Target, a NIPSNAP domain-containing protein from an Acidimicrobiia bacterium: MNAQLRIYDIKPGMMEEFAAKVDEELLPIRLDHGFRRSGPWIVEESYQYVWIVHHDGQESFEEVDKRYYADPRRDEMSFNPMDYITRVDARMLTPIQ

Starting nanobody, numbered sequentially along its chain: QVQLQESGGGLVQAGGSLRLSCAASGGTLSNLPMAWFRQAPGKAREFAAGISFDGGTTDYEDSVKGRFTISRDNAKNTMYLQMNSLKPEDTAVYYCAAGPYVPDTVPKWRNAEYYWGKGTQVTVSS

The two are predicted to dock like this:
Amino acid sequence: MNAQLRIYDIKPGMMEEFAAKVDEELLPIRLDHGFRRSGPWIVEESYQYVWIVHHDGQESFEEVDKRYYADPRRDEMSFNPMDYITRVDARMLTPIQ
Amino acid sequence: QVQLQESGGGLVQAGGSLRLSCAASGGTLSNLPMAWFRQAPGKAREFAAGISFDGGTTDYEDSVKGRFTISRDNAKNTMYLQMNSLKPEDTAVYYCAAGPYVPDTVPKWRNAEYYWGKGTQVTVSS
């Protein structure tokens, strides 16, 4: 099981719009590539969008992620996430079993 | 919204040099790590060189180390790629990229969100 924690600092006033666009346009593309999502959550005191991206297949997370980012539908989205995000912290997660 | 524009591409003979530039408008680059990616015909877009937001850290794909030098001038809102000792396998469309701030890293992989330029063609003839 592969999982990556993602923490995004979001520009003031843009959290609701960002979350809605992710759900409407970005997440369906992720799901088509076999990803699952936990969350999202908001850290209110620091204005951060938090989620966990899972991939349960045998391919490495990196290889699947590269195919996802190369998907032409990402170029067809109505938004660029960089217009909302000022900082990213992304960490691979190891489950405690 | 940041917009990136590459320039400096063209046709050059093997062994030659080119200098690419990436200028930004609609925002400042000074807080963004940056990179050059390249895409050869029929291949995926691949990392070539990256630079931290302040220029203090650089990294290069192995096949370009020692030949390519990435630099930035934050006062001019511009990034550069000096390409020396060019080889036919360096033929590609070169893309300028600006990533989100990530502590202590350069953008190395097409697995994150970026602002992208439109690309500039570099062709190295034998």

Every structure and every effect on binding described here comes from computation, with nothing measured in the laboratory.

## Mutant 1

Q: What do Gly99Leu, Tyr101Ser and Arg110Leu do to the starting binder's CDR3 loop?

A: They are predicted to be harmful, and the mutant cannot be placed reliably. In the starting design, Gly99 grazes target Met82, Tyr101 rests on target Arg87 and pairs backbones with Val88, and Arg110 packs against target Tyr69 and hydrogen-bonds to its backbone. Serine lacks the ring and leucine the hydrogen-bonding side chain, but no single mutation can be blamed.

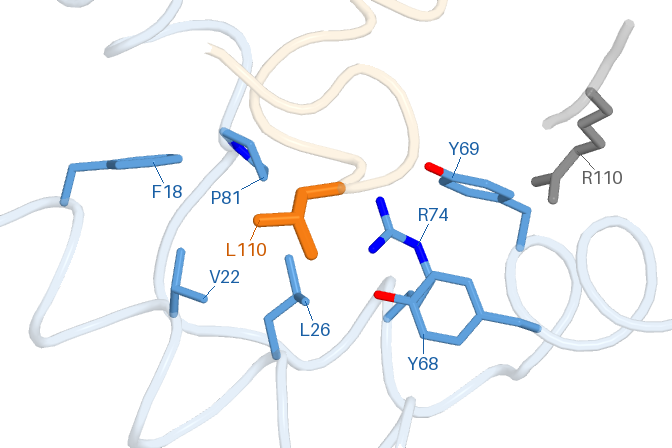
Arg110Leu overlaid on the earlier pose near target Tyr69 and Arg74, with the old side chain gray, the new one orange and target residues blue. In every panel, a dashed line is a polar contact in that particular model; a bond that most other predictions lack is treated as absent in the text.

## Mutant 2

Q: How do Pro100Ile, Val102Ile and Ala112Gly fare in CDR3?

A: The predicted effect is negative, with no dependable pose. Originally, Pro100 lies against target Met82 and Val88, Val102 also meets Val88, and Ala112 brushes target Tyr69. Removing a proline and adding a glycine could loosen the loop.

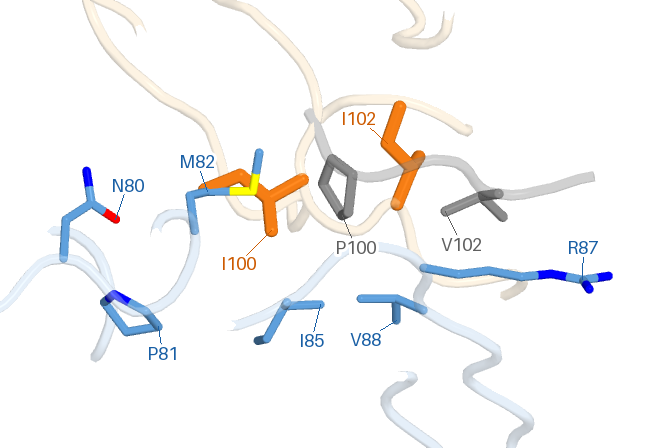
Pro100Ile and Val102Ile overlaid on the earlier pose, by target Met82 and Val88.

## Mutant 3

Q: What follows from Arg110Gly, Glu113Met and Tyr114Ala in CDR3?

A: A predicted loss, and an uncertain pose. Besides Arg110's hold on target Tyr69, the mutations remove the charge with which Glu113 forms a salt bridge to target Arg74. Tyr114 bonds to target Asn80 through its backbone, which alanine could in principle still do.

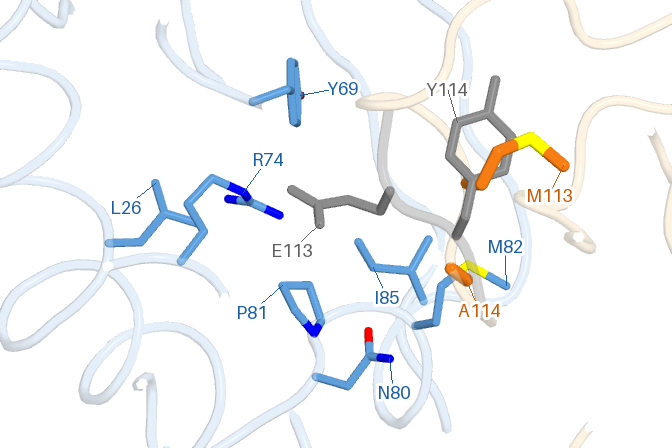
Glu113Met and Tyr114Ala overlaid on the earlier pose, near target Arg74, Asn80 and Pro81.

## Mutant 4

Q: How does the binder respond to Asn111Arg and Tyr114Arg in CDR3?

A: The pair is predicted to be harmful, so the starting design remains the current lead. There, Asn111 packs against target Asp65 and Tyr69, and Tyr114 bonds to target Asn80. Without a trustworthy pose, what either arginine does is unknown.

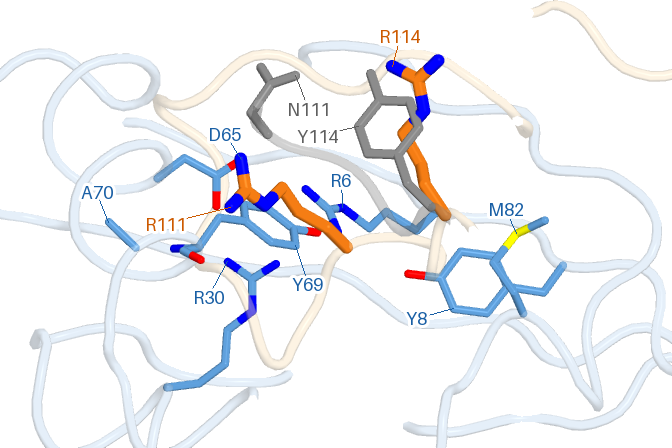
Asn111Arg and Tyr114Arg overlaid on the earlier pose, with target Asp65, Tyr69 and Met82.

## Mutant 5

Q: What does Val106Lys do alone in CDR3?

A: It brings a predicted loss. Val106 has no lasting contact with the target and the mutant has no reliable pose, so the contacts offer no explanation.

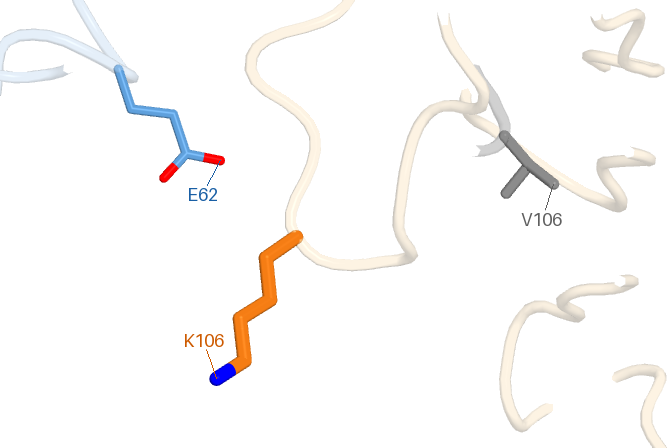
Val106Lys overlaid on the earlier pose, near target Glu62.

## Mutant 6

Q: What does Trp109Phe do alone in CDR3?

A: It is predicted to be helpful, and this mutant becomes the current lead. Tryptophan only skims target Glu62, and phenylalanine makes no persistent contact. Elsewhere, the binder's framework Arg45 gains a salt bridge to target Asp75, Asp104 gains one to target Arg91, and Pro103 meets target Asp89. Binder Gln1 leaves target Asp83, and Arg110 loses its hydrogen bond to target Tyr69. The smaller ring may act indirectly, letting the loop settle differently.

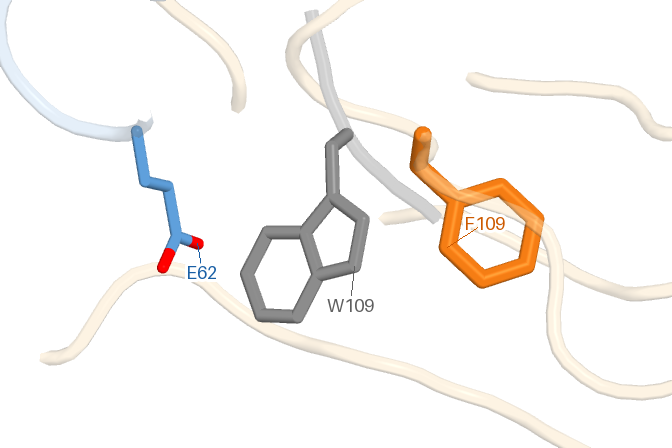
Trp109Phe, with target Glu62.

## Mutant 7

Q: With Phe109 in place, what do Pro100Leu and Asn111Arg do in CDR3?

A: The predicted loss is large, and no credible pose emerges. In the current lead, Pro100 packs against target Met82 and Val88, while Asn111 hydrogen-bonds to target Asp65 and lies against Tyr69. Both replacements are bulkier, but their contacts cannot be judged.

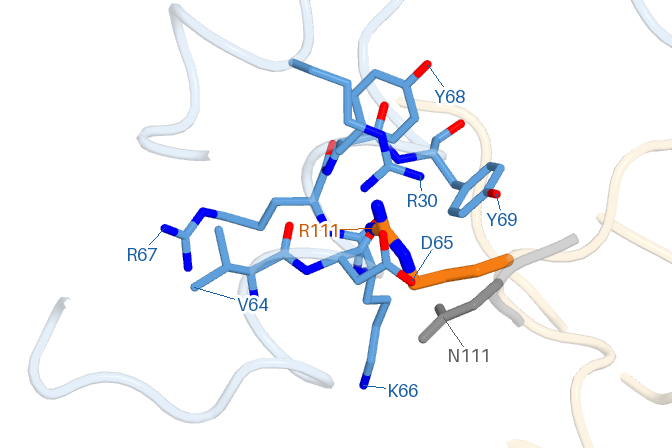
Asn111Arg overlaid on the earlier pose, near target Asp65, Lys66 and Tyr69.

## Mutant 8

Q: What if Pro100Leu and Asn111Arg are joined by Pro33Ile in CDR1?

A: The predicted effect is positive, and all three carry forward. Leu100 keeps proline's contacts with target Met82 and Val88 and extends to Ile85 and Thr86, suiting this largely hydrophobic patch. Arg111 turns the hydrogen bond with target Asp65 into a salt bridge, keeps Tyr69, and reaches Glu62 and Lys66. Meanwhile, binder Tyr101 and Pro103 leave target Arg87, and Tyr101 loses its backbone pairing with Val88.

Only Pro33Ile separates this mutant from the previous one, yet neither residue at 33 steadily touches the target. It may help the binder accommodate the other mutations, though the contacts do not show how.

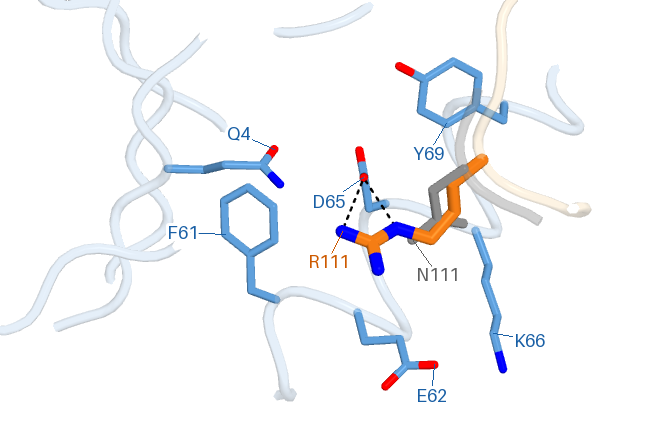
Asn111Arg among target Glu62, Asp65, Lys66 and Tyr69.

## Mutant 9

Q: What does Val102Ile do alone in CDR3?

A: It is predicted to be harmless but no real gain, and is not kept. Valine packs against target Ala90 here, whereas isoleucine meets Arg6 and Val88. Binder Arg111 also loses target Glu62 and nears the like-charged Arg6. These changes may roughly cancel.

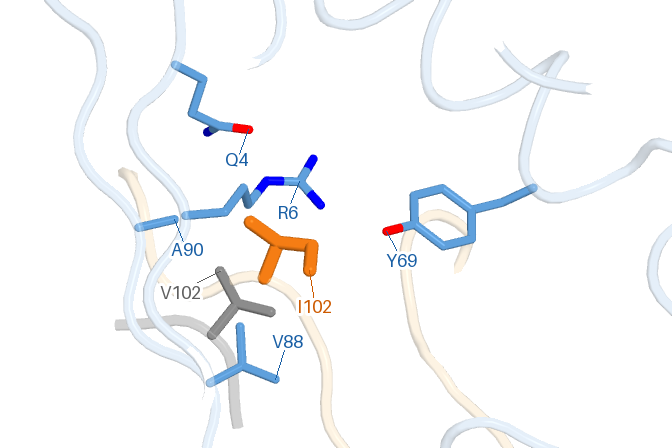
Val102Ile, with target Arg6, Val88 and Ala90.

## Mutant 10

Q: How do Pro107Asp and Glu113Asp fare in CDR3?

A: They give a large predicted gain, and both enter the current lead. Pro107 has no stable contact, but Asp107 packs against target Lys66 and forms a salt bridge with it, despite the like-charged Glu63 nearby. Asp113 preserves glutamate's salt bridge to target Arg74 and its packing on Pro81 and Met82. Binder Asp104 now packs against target Arg91 and hydrogen-bonds to the Met92 backbone, and Thr105 bonds to target Gln4. The new charge pair and shorter acid may seat the loop better, but their shares cannot be separated.

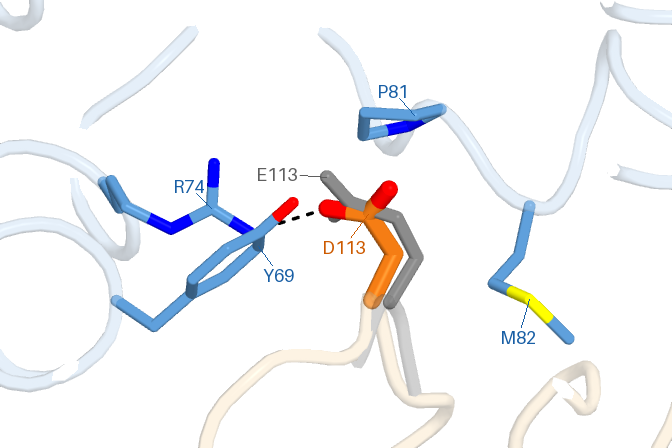
Glu113Asp, with target Arg74, Pro81 and Met82.

## Mutant 11

Q: What comes of Leu29Ile in CDR1 with Val106Lys and Ala112Asn in CDR3?

A: The predicted effect is strongly negative. Neither residue at 29 holds the target, Lys106 loses valine's faint touch on target Glu62, and Asn112 skims only target Arg74 where alanine also skims Tyr69. The pose shifts, and binder Asp104 and Thr105 lose their hydrogen bonds to target Met92 and Gln4, which may account for the loss.

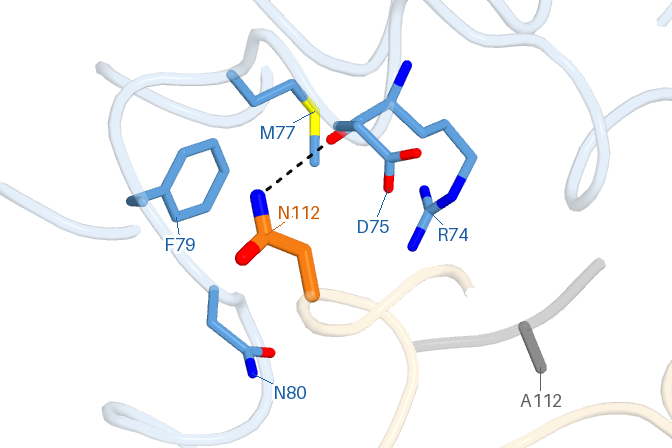
Ala112Asn near target Arg74 and Asn80, with the old binder overlaid on the new pose.

## Mutant 12

Q: What do Asp113Asn, Tyr114Ile and Tyr115Phe do at the end of CDR3?

A: They are predicted to be very harmful, leaving no reliable pose. Asparagine lacks the charge that pairs with target Arg74, and isoleucine might disturb the backbone bond to target Asn80. Tyr115 packs on target Met82 and hydrogen-bonds to its backbone and to Asp83, and phenylalanine has no hydroxyl for such bonding. Any of these could contribute.

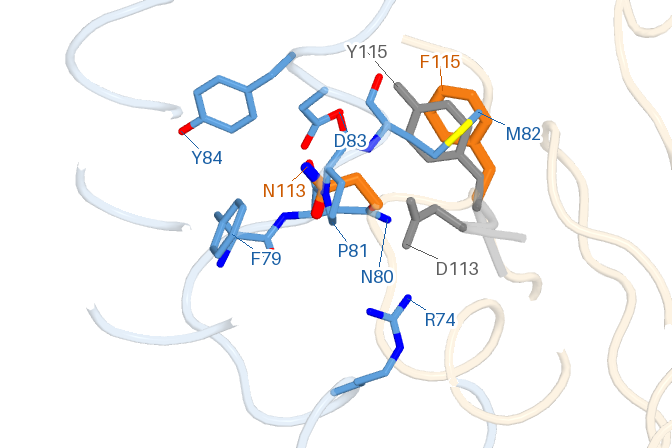
Asp113Asn and Tyr115Phe overlaid on the earlier pose, by target Arg74, Met82 and Asp83.

## Mutant 13

Q: What does Ala112Asn do by itself?

A: It causes a large predicted loss, with the pose left uncertain. Alanine only brushes target Tyr69 and Arg74, but it sits between binder Arg111 and Asp113, both in salt bridges. A larger side chain might disturb that arrangement. This mutation could also explain the loss in mutant 11.

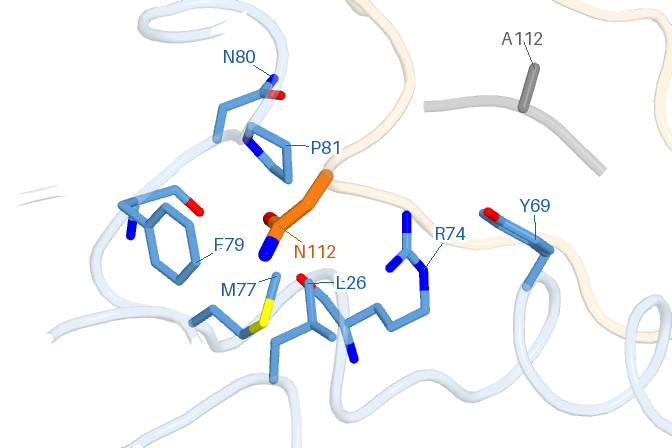
Ala112Asn overlaid on the earlier pose, near target Tyr69 and Arg74.

## Mutant 14

Q: What does Asp113Ser do by itself?

A: It is predicted to be very harmful. Serine keeps target Met82 but loses Pro81, and offers Arg74 a hydrogen bond in place of a salt bridge. Binder Leu100 and Val102 leave target Val88 and Thr105 leaves Gln4, while Val102 and Pro103 find other contacts. The negative charge probably anchors the loop, consistent with the losses in mutants carrying methionine or asparagine here.

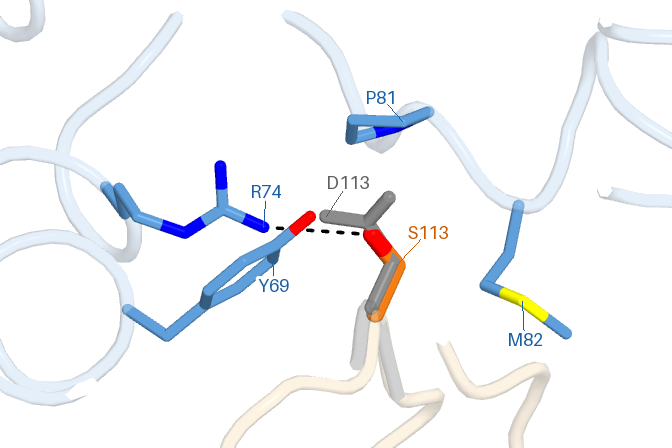
Asp113Ser, with target Arg74, Pro81 and Met82.

## Mutant 15

Q: How does Val102Ile fare with Asp107 and Asp113 present?

A: The predicted effect is neutral, and valine stays. Both side chains pack against target Val88, so the extra carbon appears to add little.

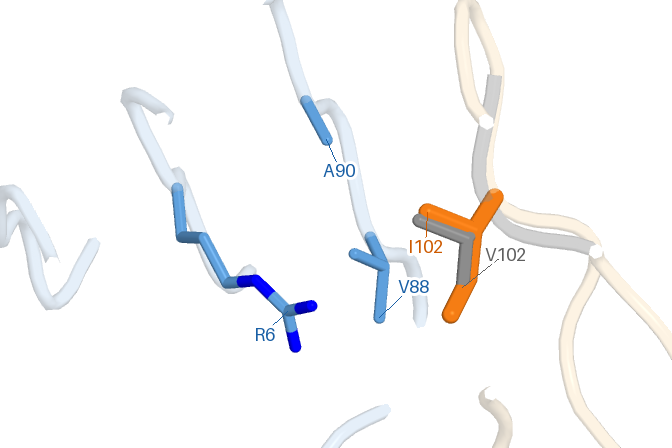
Val102Ile, with target Arg6, Val88 and Ala90.

## Mutant 16

Q: What does Ala112Leu do in CDR3?

A: A large loss is predicted. Like alanine, leucine only grazes target Tyr69 and Arg74, and binder Asp107 no longer lies close to the like-charged target Glu63. These contacts do not explain the result, though the losses with both leucine and asparagine suggest that size matters more than polarity.

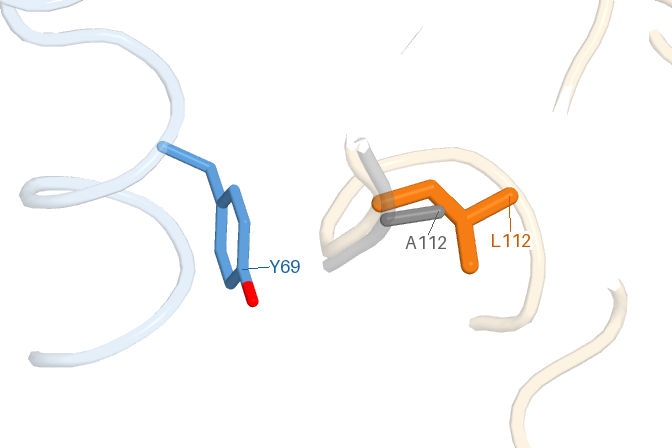
Ala112Leu, with target Tyr69.

## What the target wants

The best design is mutant 10, a large predicted gain over the start with a confidently modelled interface. It carries Pro33Ile, Pro100Leu, Pro107Asp, Trp109Phe, Asn111Arg and Glu113Asp.

Final sequence: QVQLQESGGGLVQAGGSLRLSCAASGGTLSNLIMAWFRQAPGKAREFAAGISFDGGTTDYEDSVKGRFTISRDNAKNTMYLQMNSLKPEDTAVYYCAAGLYVPDTVDKFRRADYYWGKGTQVTVSS

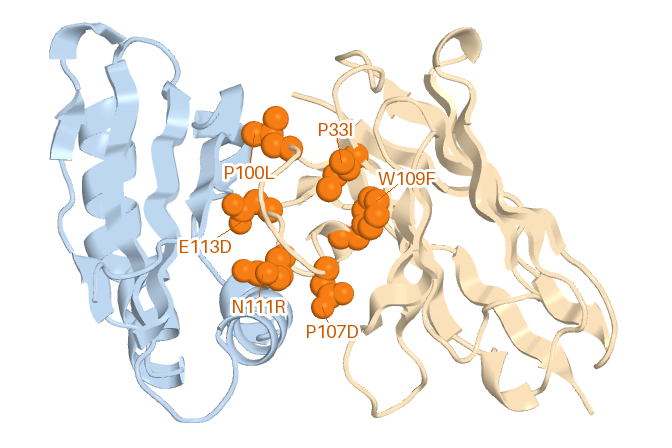
The final complex, with the target pale blue, the binder pale orange and the side chains changed from the start as orange spheres.

The predictions favor an interface carried by CDR3, with charges matched to the target's helices: an acid at binder position 113 for target Arg74, aspartate at 107 for Lys66, and arginine at 111 for Asp65, supported by framework Arg45 against Asp75. Only at 113 is the charge tested by a single mutation.

They also favor hydrophobic packing, with leucine at 100 against target Met82 and Val88, and valine or isoleucine at 102. Binder Asp104, Thr105, Tyr115 and the Tyr114 backbone supply hydrogen bonds. Positions with no steady contact matter too: phenylalanine is preferred at 109, and isoleucine at 33 when Leu100 and Arg111 are present.

The changes to avoid, on these predictions, are removing the charge at 113, enlarging Ala112 and placing lysine at 106.